Designing a nanobody against a Sel1 repeat protein

A largely helical surface that mixes charges, amides and tyrosines with a few aliphatic side chains poses a chemical problem: a binder must cover the nonpolar patches while satisfying the polar groups beside them. Here that surface belongs to a Sel1 repeat family protein from Segatella copri. All structures and outcomes below are model predictions, untested by experiment.

Target sequence: MKKERETANKYRQQALEGDLMAMNNMGVCYAQGIGVVEDHVMAFQWYMKAAELGDIYACYNVAECYYQGDGVEQDFERALHWYLIAAEKGDVQSQVNAANAFYLGQGTKEDHVKAHQWWLKAAQGGHLQSHSPRI

Starting nanobody: QVQLVESGGGLVRTGGSLRLSCAASGSTFSYKGMKWYRQAPGLQREWIATIASGGNTVYASSVEGRFTGSRENEETVYLYLNNLEPEDTAVYYCEVRVRGESPSYWGQGTQVTVSS

The predicted pose of the binder on its target:
Amino acid sequence: MKKERETANKYRQQALEGDLMAMNNMGVCYAQGIGVVEDHVMAFQWYMKAAELGDIYACYNVAECYYQGDGVEQDFERALHWYLIAAEKGDVQSQVNAANAFYLGQGTKEDHVKAHQWWLKAAQGGHLQSHSPRI
Amino acid sequence: QVQLVESGGGLVRTGGSLRLSCAASGSTFSYKGMKWYRQAPGLQREWIATIASGGNTVYASSVEGRFTGSRENEETVYLYLNNLEPEDTAVYYCEVRVRGESPSYWGQGTQVTVSS
């Protein structure tokens, strides 16, 4: 689509100029085929570039890629690593996902105390529905 | 099988605002984000925004700055339409793709009408 291509081209130019949000948004474009051919490996690479430079959305997206095996080999330990980075930066969904990982021992040793600490922090950010673990 | 329901459309005067919502149901789906499209009378359906699973929104240039996407939770997203113009008159649709599946799921659409 012409509008999708315009959007992807804009983000690509901004990302080349060092805009972290644009780097993450290039990842979204590749993950969903917005103005580019869908490519999950390229999406992961763009997310990782932004995440290493500190973009909070990108940290979450990298964690999701590792969690799902999307564009990269599935790795729950690395997923938790990036969820924790995003969670420390205030990302509520990452706080929930980190809590779930500690509760289930996914990519980490099971730790219900730490799980409840992260769920409490997520609830303070307004995510009340996620206090219960999801199996 | 995913079901999508859009709501929040209506009649509004130029310069007005609306909040559209898209609610997905399907207890086992994993989605990559929700896309908003619109189709004005006599025109092709056009992409206008994508709300990524992480919560950020990617916009078409025609609506950037006037429309704002947000994510309520994993099943529900909003699209806030501000500073509406008659050219924004359209049926607004949401679409989701389930991870690992080819076909998209679409809602029935919600009509937005902007009067001068």
């Amino acid at each position: 689509m012409k509008k999708e291509r315009e959007t992807a081209n804009k983000y690509r130019q901004q990302a080349l100029e060092g805009d972290l949000m644009a780097m993450n948004n290039m990842g979204v474009c590749y993950a969903q085929g917005i103005g580019v051919v869908e490519d999950h490996v390229m999406a992961f690479q763009w997310y990782m570039k932004a995440a290493e430079l500190g973009d909070i959305y990108a940290c979450y997206n990298v964690a999701e890629c590792y969690y799902q095996g999307d564009g990269v080999e599935q790795d729950f330990e690395r997923a938790l690593h990036w969820y924790l980075i995003a969670a420390e930066k205030g990302d509520v969904q990452s706080q929930v996902n980190a809590a779930n990982a500690f509760y289930l021992g996914q990519g980490t040793k099971e730790d219900h105390v730490k799980a409840h600490q992260w769920w409490l922090k997520a609830a303070q950010g307004g995510h009340l529905q996620s206090h219960s673990p999801r199996i | 099988q995913v079901q999508l329901v859009e709501s929040g459309g209506g009649l509004v005067r130029t310069g007005g605002s609306l909040r559209l919502s898209c609610a997905a149901s399907g207890s086992t789906f994993s989605y990559k984000g929700m896309k908003w499209y619109r189709q004005a009378p006599g025109l092709q359906r056009e992409w206008i925004a994508t709300i990524a699973s992480g919560g950020n929104t990617v916009y078409a240039s025609s609506v950037e700055g006037r429309f704002t996407g947000s994510r309520e939770n994993e099943e529900t997203v909003y699209l806030y339409l501000n500073n509406l113009e008659p050219e924004d008159t359209a049926v607004y649709y949401c679409e989701v793709r389930v991870r690992g599946e080819s076909p998209s799921y679409w809602g029935q659409g919600t009509q937005v009408t902007v009067s001068s």

Numbering is sequential along each chain and follows no antibody scheme. Mutations are always in the binder. Each mutant is built on, and compared with, the best design so far, called the incumbent.

Q: Is the M34->L, G54->S, V98->I mutant predicted to enhance affinity, reduce it or be neutral?

A: Roughly neutral, so the starting design stays. Positions 34 (CDR1) and 98 (CDR3) make no lasting target contact before or after. In CDR2, G54 grazes target Y57, Y60 and N61, while serine rests against Y60 with no evident benefit.

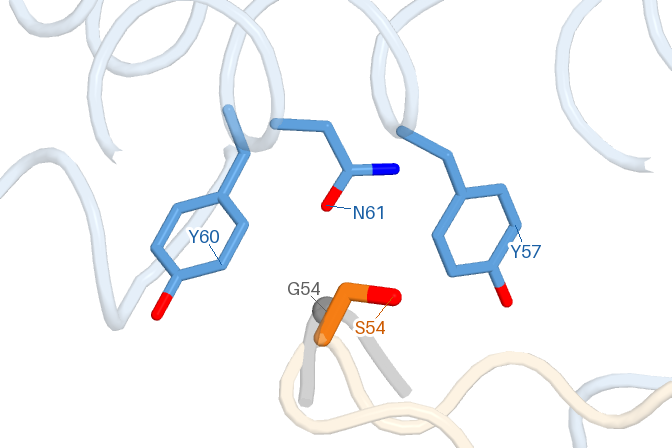
G54->S near target Y57, Y60 and N61, with old side chains gray, new ones orange and target residues blue. Dashes in these pictures mark polar contacts in a single prediction; only those that persist from model to model count as bonds in the text.

Q: Where does the CDR1 mutant S30->Y, K35->S land relative to the incumbent?

A: About on par in the prediction, and it is not kept. Either residue at 30 only brushes target Q68. S35 gives up lysine's packing on target Q32 and its hydrogen bond to that backbone, but binder R97 now bonds there, perhaps compensating. Binder K32 also loses contact with target H40.

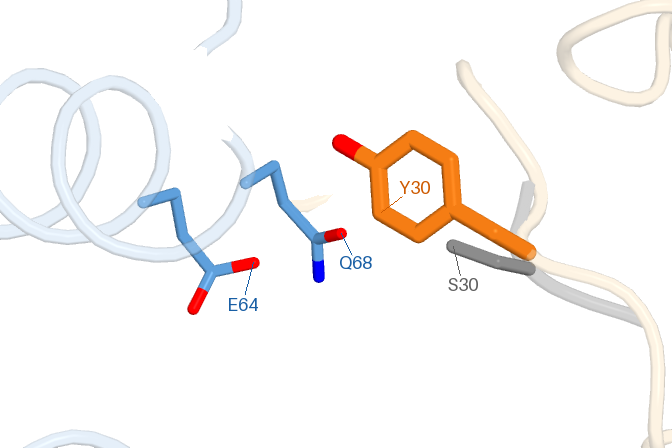
S30->Y beside target E64 and Q68.

Q: What do K35->N, Y59->F and R97->E together predict for target engagement?

A: Probably much weaker engagement, with no reliable binding mode. In the incumbent, K35 bonds to target Q32, the backbone of Y59 (CDR2) bonds to target T7, and R97 (CDR3) forms a salt bridge with target E38. Putting an acid opposite E38 is a plausible cause, though not an isolated one.

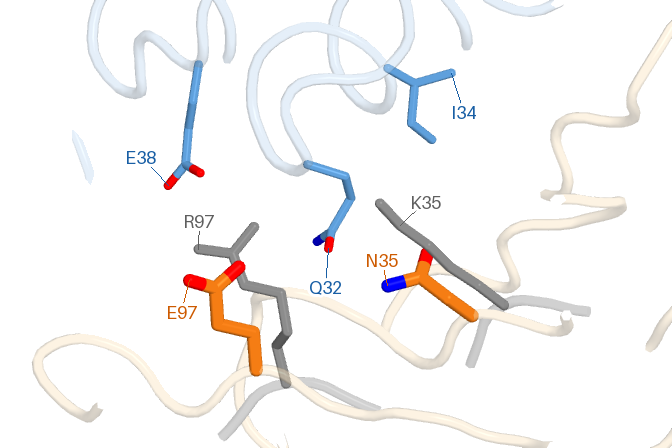
R97->E and K35->N with target Q32, I34 and E38.

Q: How would you classify the predicted effect of G54->T with N56->V?

A: Strongly affinity-reducing, and the model cannot place the binder with confidence. N56 (CDR2) hydrogen-bonds to target N25 and lies against Y57. Valine's side chain cannot hydrogen-bond, and threonine may crowd the space around 54. Either could be responsible.

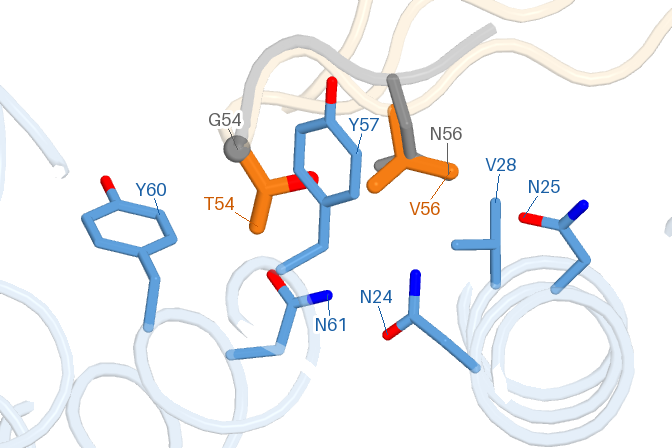
G54->T and N56->V laid onto the earlier design's pose, near target N24, N25, V28, Y57, Y60 and N61.

Q: Does T28->I with T57->V land above, below or level with the incumbent?

A: About level, by prediction, so nothing changes. Position 28 (CDR1) stays off the target, and 57 (CDR2) goes from no regular contact to skimming target Y11. Added hydrophobicity presumably earns little where so little is buried.

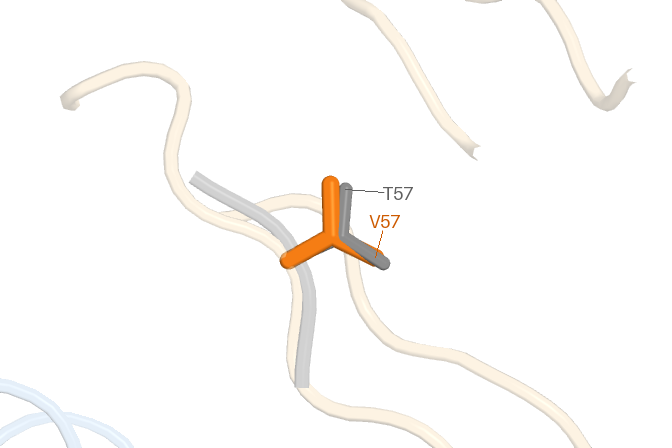
T57->V, with no target residue close enough to draw.

Q: What is the expected consequence of F29->S with N56->T for engagement?

A: Probably much stronger engagement, and this mutant becomes the incumbent. Position 29 (CDR1) has no persistent target contact in either form. T56 trades asparagine's contacts with target N25 and Y57 for a hydrogen bond to N24 and packing on V28, while binder K32 lets go of target H40. Threonine's hydroxyl and methyl seem suited to an amide beside a valine, but F29->S may also contribute, perhaps through loop shape.

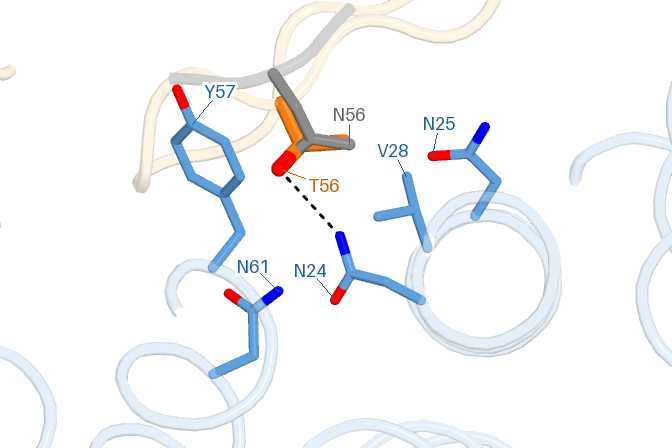
N56->T among target N24, N25, V28, Y57 and N61.

Q: Is G54->E with R97->N predicted to be enhancing, reducing or neutral for affinity?

A: Sharply reducing, with no dependable pose. Asparagine cannot keep R97's salt bridge to target E38, and glutamate brings bulk and charge where G54 just reaches target Y57 and Y60. The two effects cannot be separated.

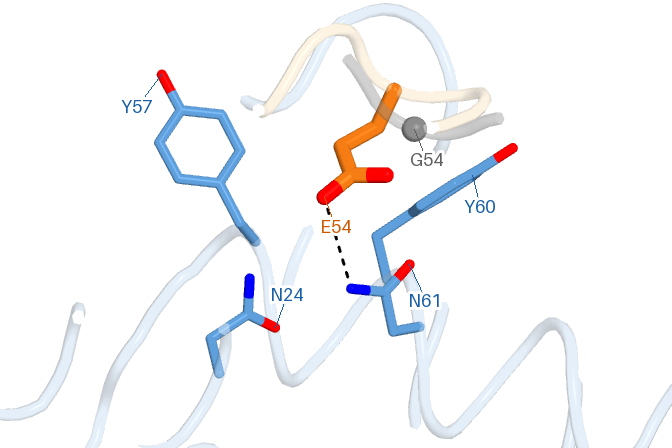
G54->E near target N24, Y57, Y60 and N61.

Q: Where does S30->T with Y59->N fall against the incumbent?

A: Far below it in the prediction, without a trustworthy pose. S30 is not steadily on the target, whereas Y59 now bonds through its backbone to target T7 and Y11. Asparagine has that backbone too, so the contacts offer no direct explanation.

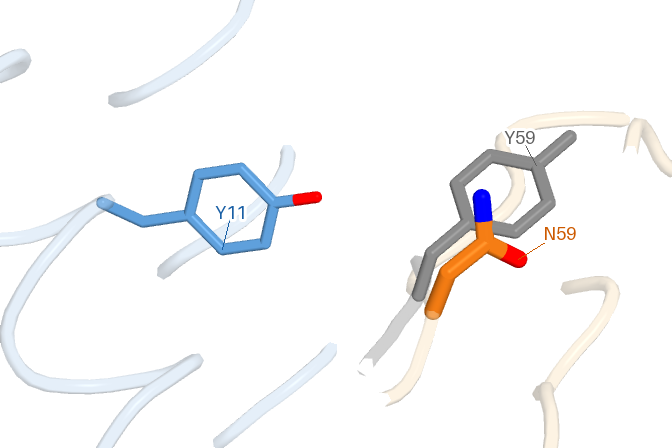
Y59->N beside target Y11.

Q: How is engagement expected to respond to K32->R, G33->S and V58->A?

A: It probably weakens greatly, and no convincing complex emerges. In CDR1, K32 pairs with target E38 and G33 grazes target Q32. In CDR2, V58 nestles against target Y11, N25 and V28. Arginine keeps the charge, so suspicion falls more on alanine underfilling its site or serine crowding Q32.

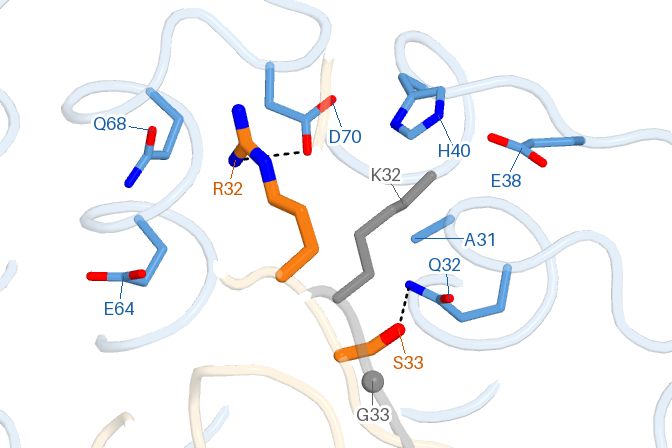
K32->R and G33->S near target A31, Q32, E38 and H40.

Q: Which predicted affinity class fits G54->I, V58->L, Y59->Q?

A: Strongly affinity-reducing, with the binder's placement uncertain. Isoleucine adds bulk near target Y57 and Y60, leucine reshapes the contact with target Y11, N25 and V28, and glutamine removes the ring at 59. Leucine's hydrophobicity may be no substitute for valine's shape, but three changes blur the cause.

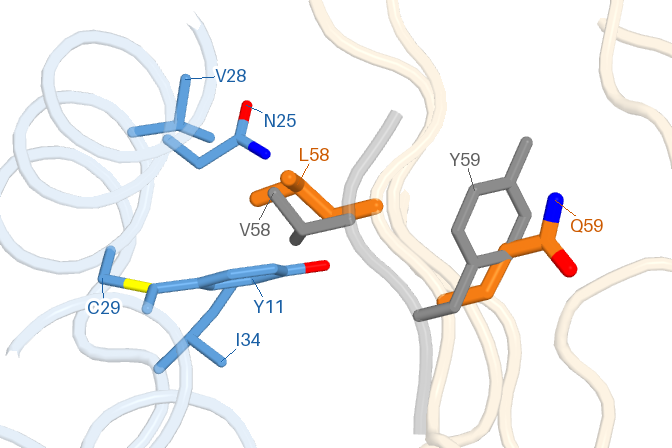
V58->L and Y59->Q with target Y11, N25, V28, C29 and I34.

Q: How does V58->Y, Y59->F, R99->Y compare with the incumbent?

A: It is predicted to fall far below, lacking any settled pose. Tyrosine may be too large for V58's site, and at 99 (CDR3) it cannot reproduce arginine's salt bridge to target D70, which accompanies packing and a hydrogen bond with Q68. Y59->F removes only a hydroxyl, and its share is unknown.

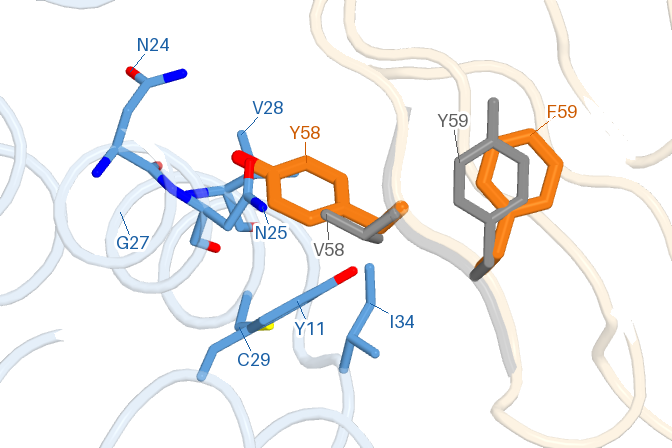
V58->Y and Y59->F laid onto the earlier design's pose, near target Y11, N25, V28 and I34.

Q: What do S30->D, G33->L and Y59->K predict for engagement?

A: Probably much weaker engagement, in a different pose. Position 30 stays clear of the target, and 59 loses its backbone bonds to target T7 and Y11. Where G33 skimmed target Q32, L33 lies against D19, L20 and M21. Leucine may not fit the original arrangement, and new contacts alone do not make a better design.

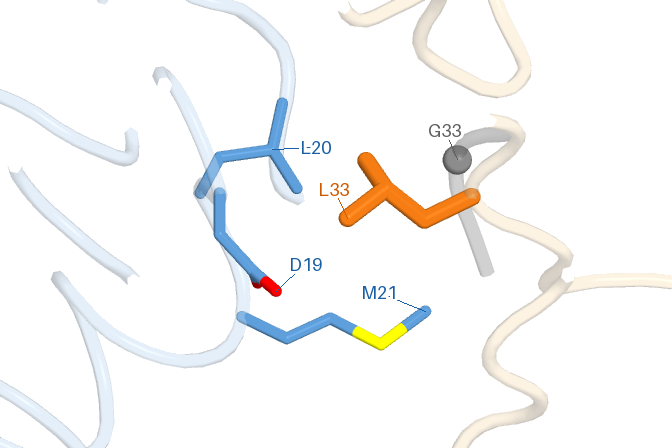
G33->L with target D19, L20 and M21, the old binder laid onto the new pose.

Q: Is K32->M, M34->F, Y59->W predicted to enhance affinity, reduce it or be neutral?

A: Affinity-enhancing, and all three mutations pass into the new incumbent. M32 gives up the salt bridge to target E38 and only brushes A31, Q32 and H40. F34 makes no lasting target contact, W59 keeps the backbone bonds to target T7 and Y11, and binder K35 regains packing on target Q32. The gain has no clear single source, but K32's salt bridge appears dispensable here.

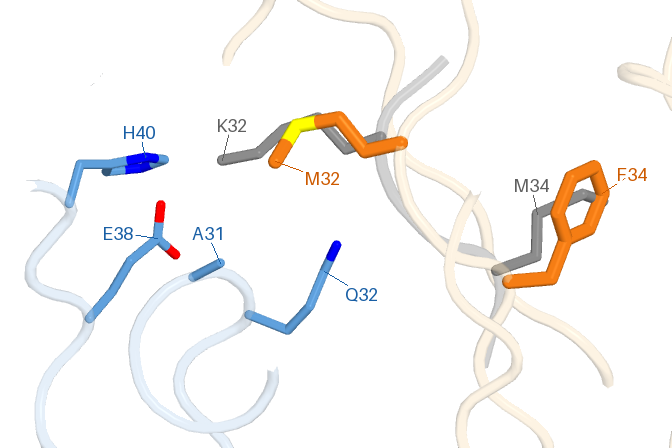
K32->M and M34->F near target A31, Q32, E38 and H40.

Q: Where does the CDR2 mutant A52->P, G54->S, G55->E land?

A: Far below the incumbent by prediction, with no credible pose. A52 sits against target V28, G54 grazes target Y57, Y60 and N61, and G55 just reaches Y57. Serine at 54 is tolerated in an earlier mutant, so proline or the loss of both glycines may be distorting the loop.

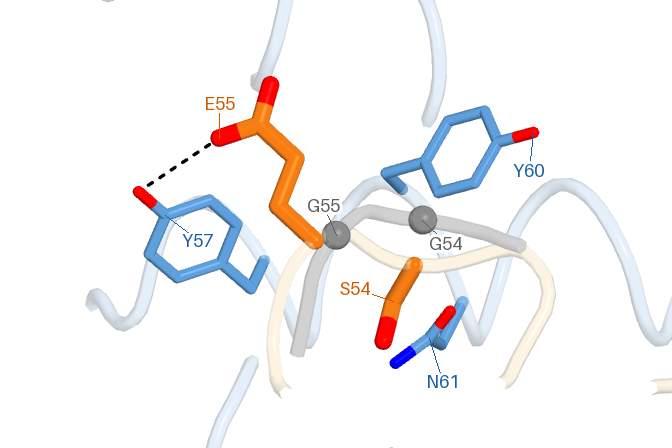
G54->S and G55->E near target Y57, Y60 and N61.

Q: What is the expected consequence of G55->E with R99->K for engagement?

A: Probably much weaker engagement. E55, like glycine, only skims target Y57. K99 keeps the charge but merely brushes target Q68 and D70, losing arginine's packing and salt bridge, and binder K35 stops packing on target Q32. Arginine's reach and flat guanidinium may matter, although glutamate could also strain CDR2.

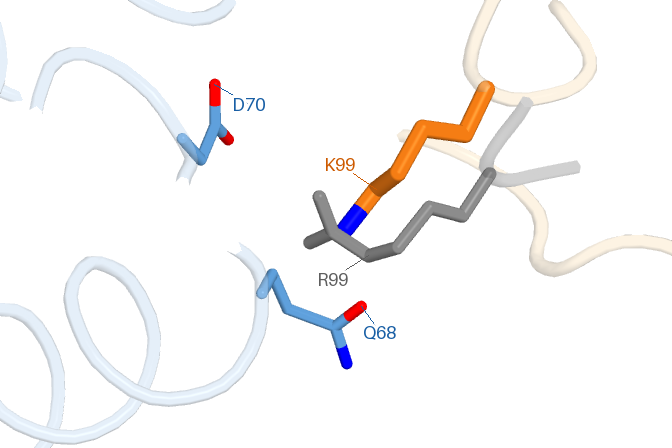
R99->K beside target Q68 and D70.

Q: How would you classify the predicted effect of G54->S with R99->D?

A: Strongly affinity-reducing, with no reliable placement. G54 lightly touches target Y57, Y60 and N61, and serine there is part of an earlier neutral mutant. The likelier cause is therefore aspartate, which replaces R99's salt bridge to target D70 with a like charge.

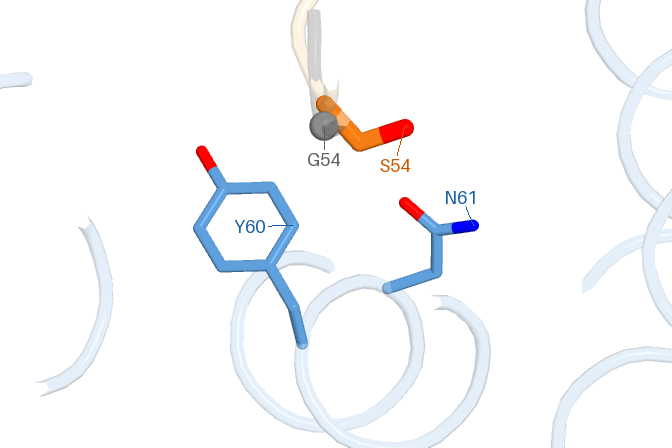
G54->S near target Y60 and N61.

The best design overall carries F29->S, K32->M, M34->F, N56->T and Y59->W. It is predicted to bind far better than the start, with moderate confidence in the modelled interface.

Final nanobody: QVQLVESGGGLVRTGGSLRLSCAASGSTSSYMGFKWYRQAPGLQREWIATIASGGTTVWASSVEGRFTGSRENEETVYLYLNNLEPEDTAVYYCEVRVRGESPSYWGQGTQVTVSS

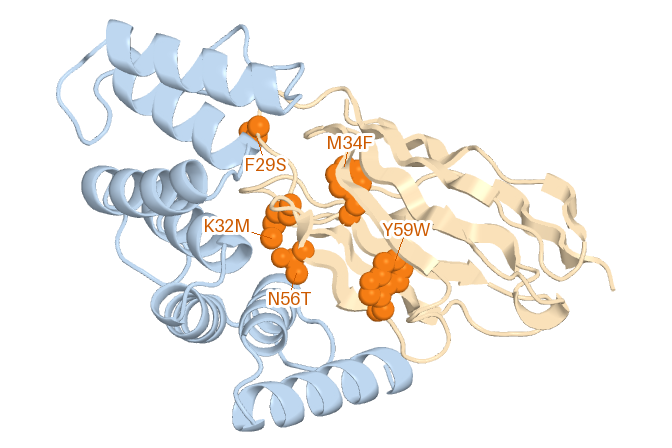
The final complex, with the target pale blue, the binder pale orange and side chains that differ from the start as orange spheres.

The predictions favor a compact CDR2 against this target: binder A52 and T56 on target V28, T56 also bonding to N24, and V58 fitted against Y11, N25 and V28. Binder 59 bonds through its backbone to target T7 and Y11, with tryptophan or tyrosine in every incumbent. Binder W47 and T50 cover target I34, and binder K35 holds target Q32, though it can be spared. Around these, salt bridges join binder R97 to target E38, binder R99 to target D70, and binder E64 to target K10.

The predictions argue against replacing either arginine, resizing V58, adding bulk at G33, going beyond serine at G54, or placing an acid at G55. Each warning rests on combined mutations, so it marks a likely constraint rather than a proven one.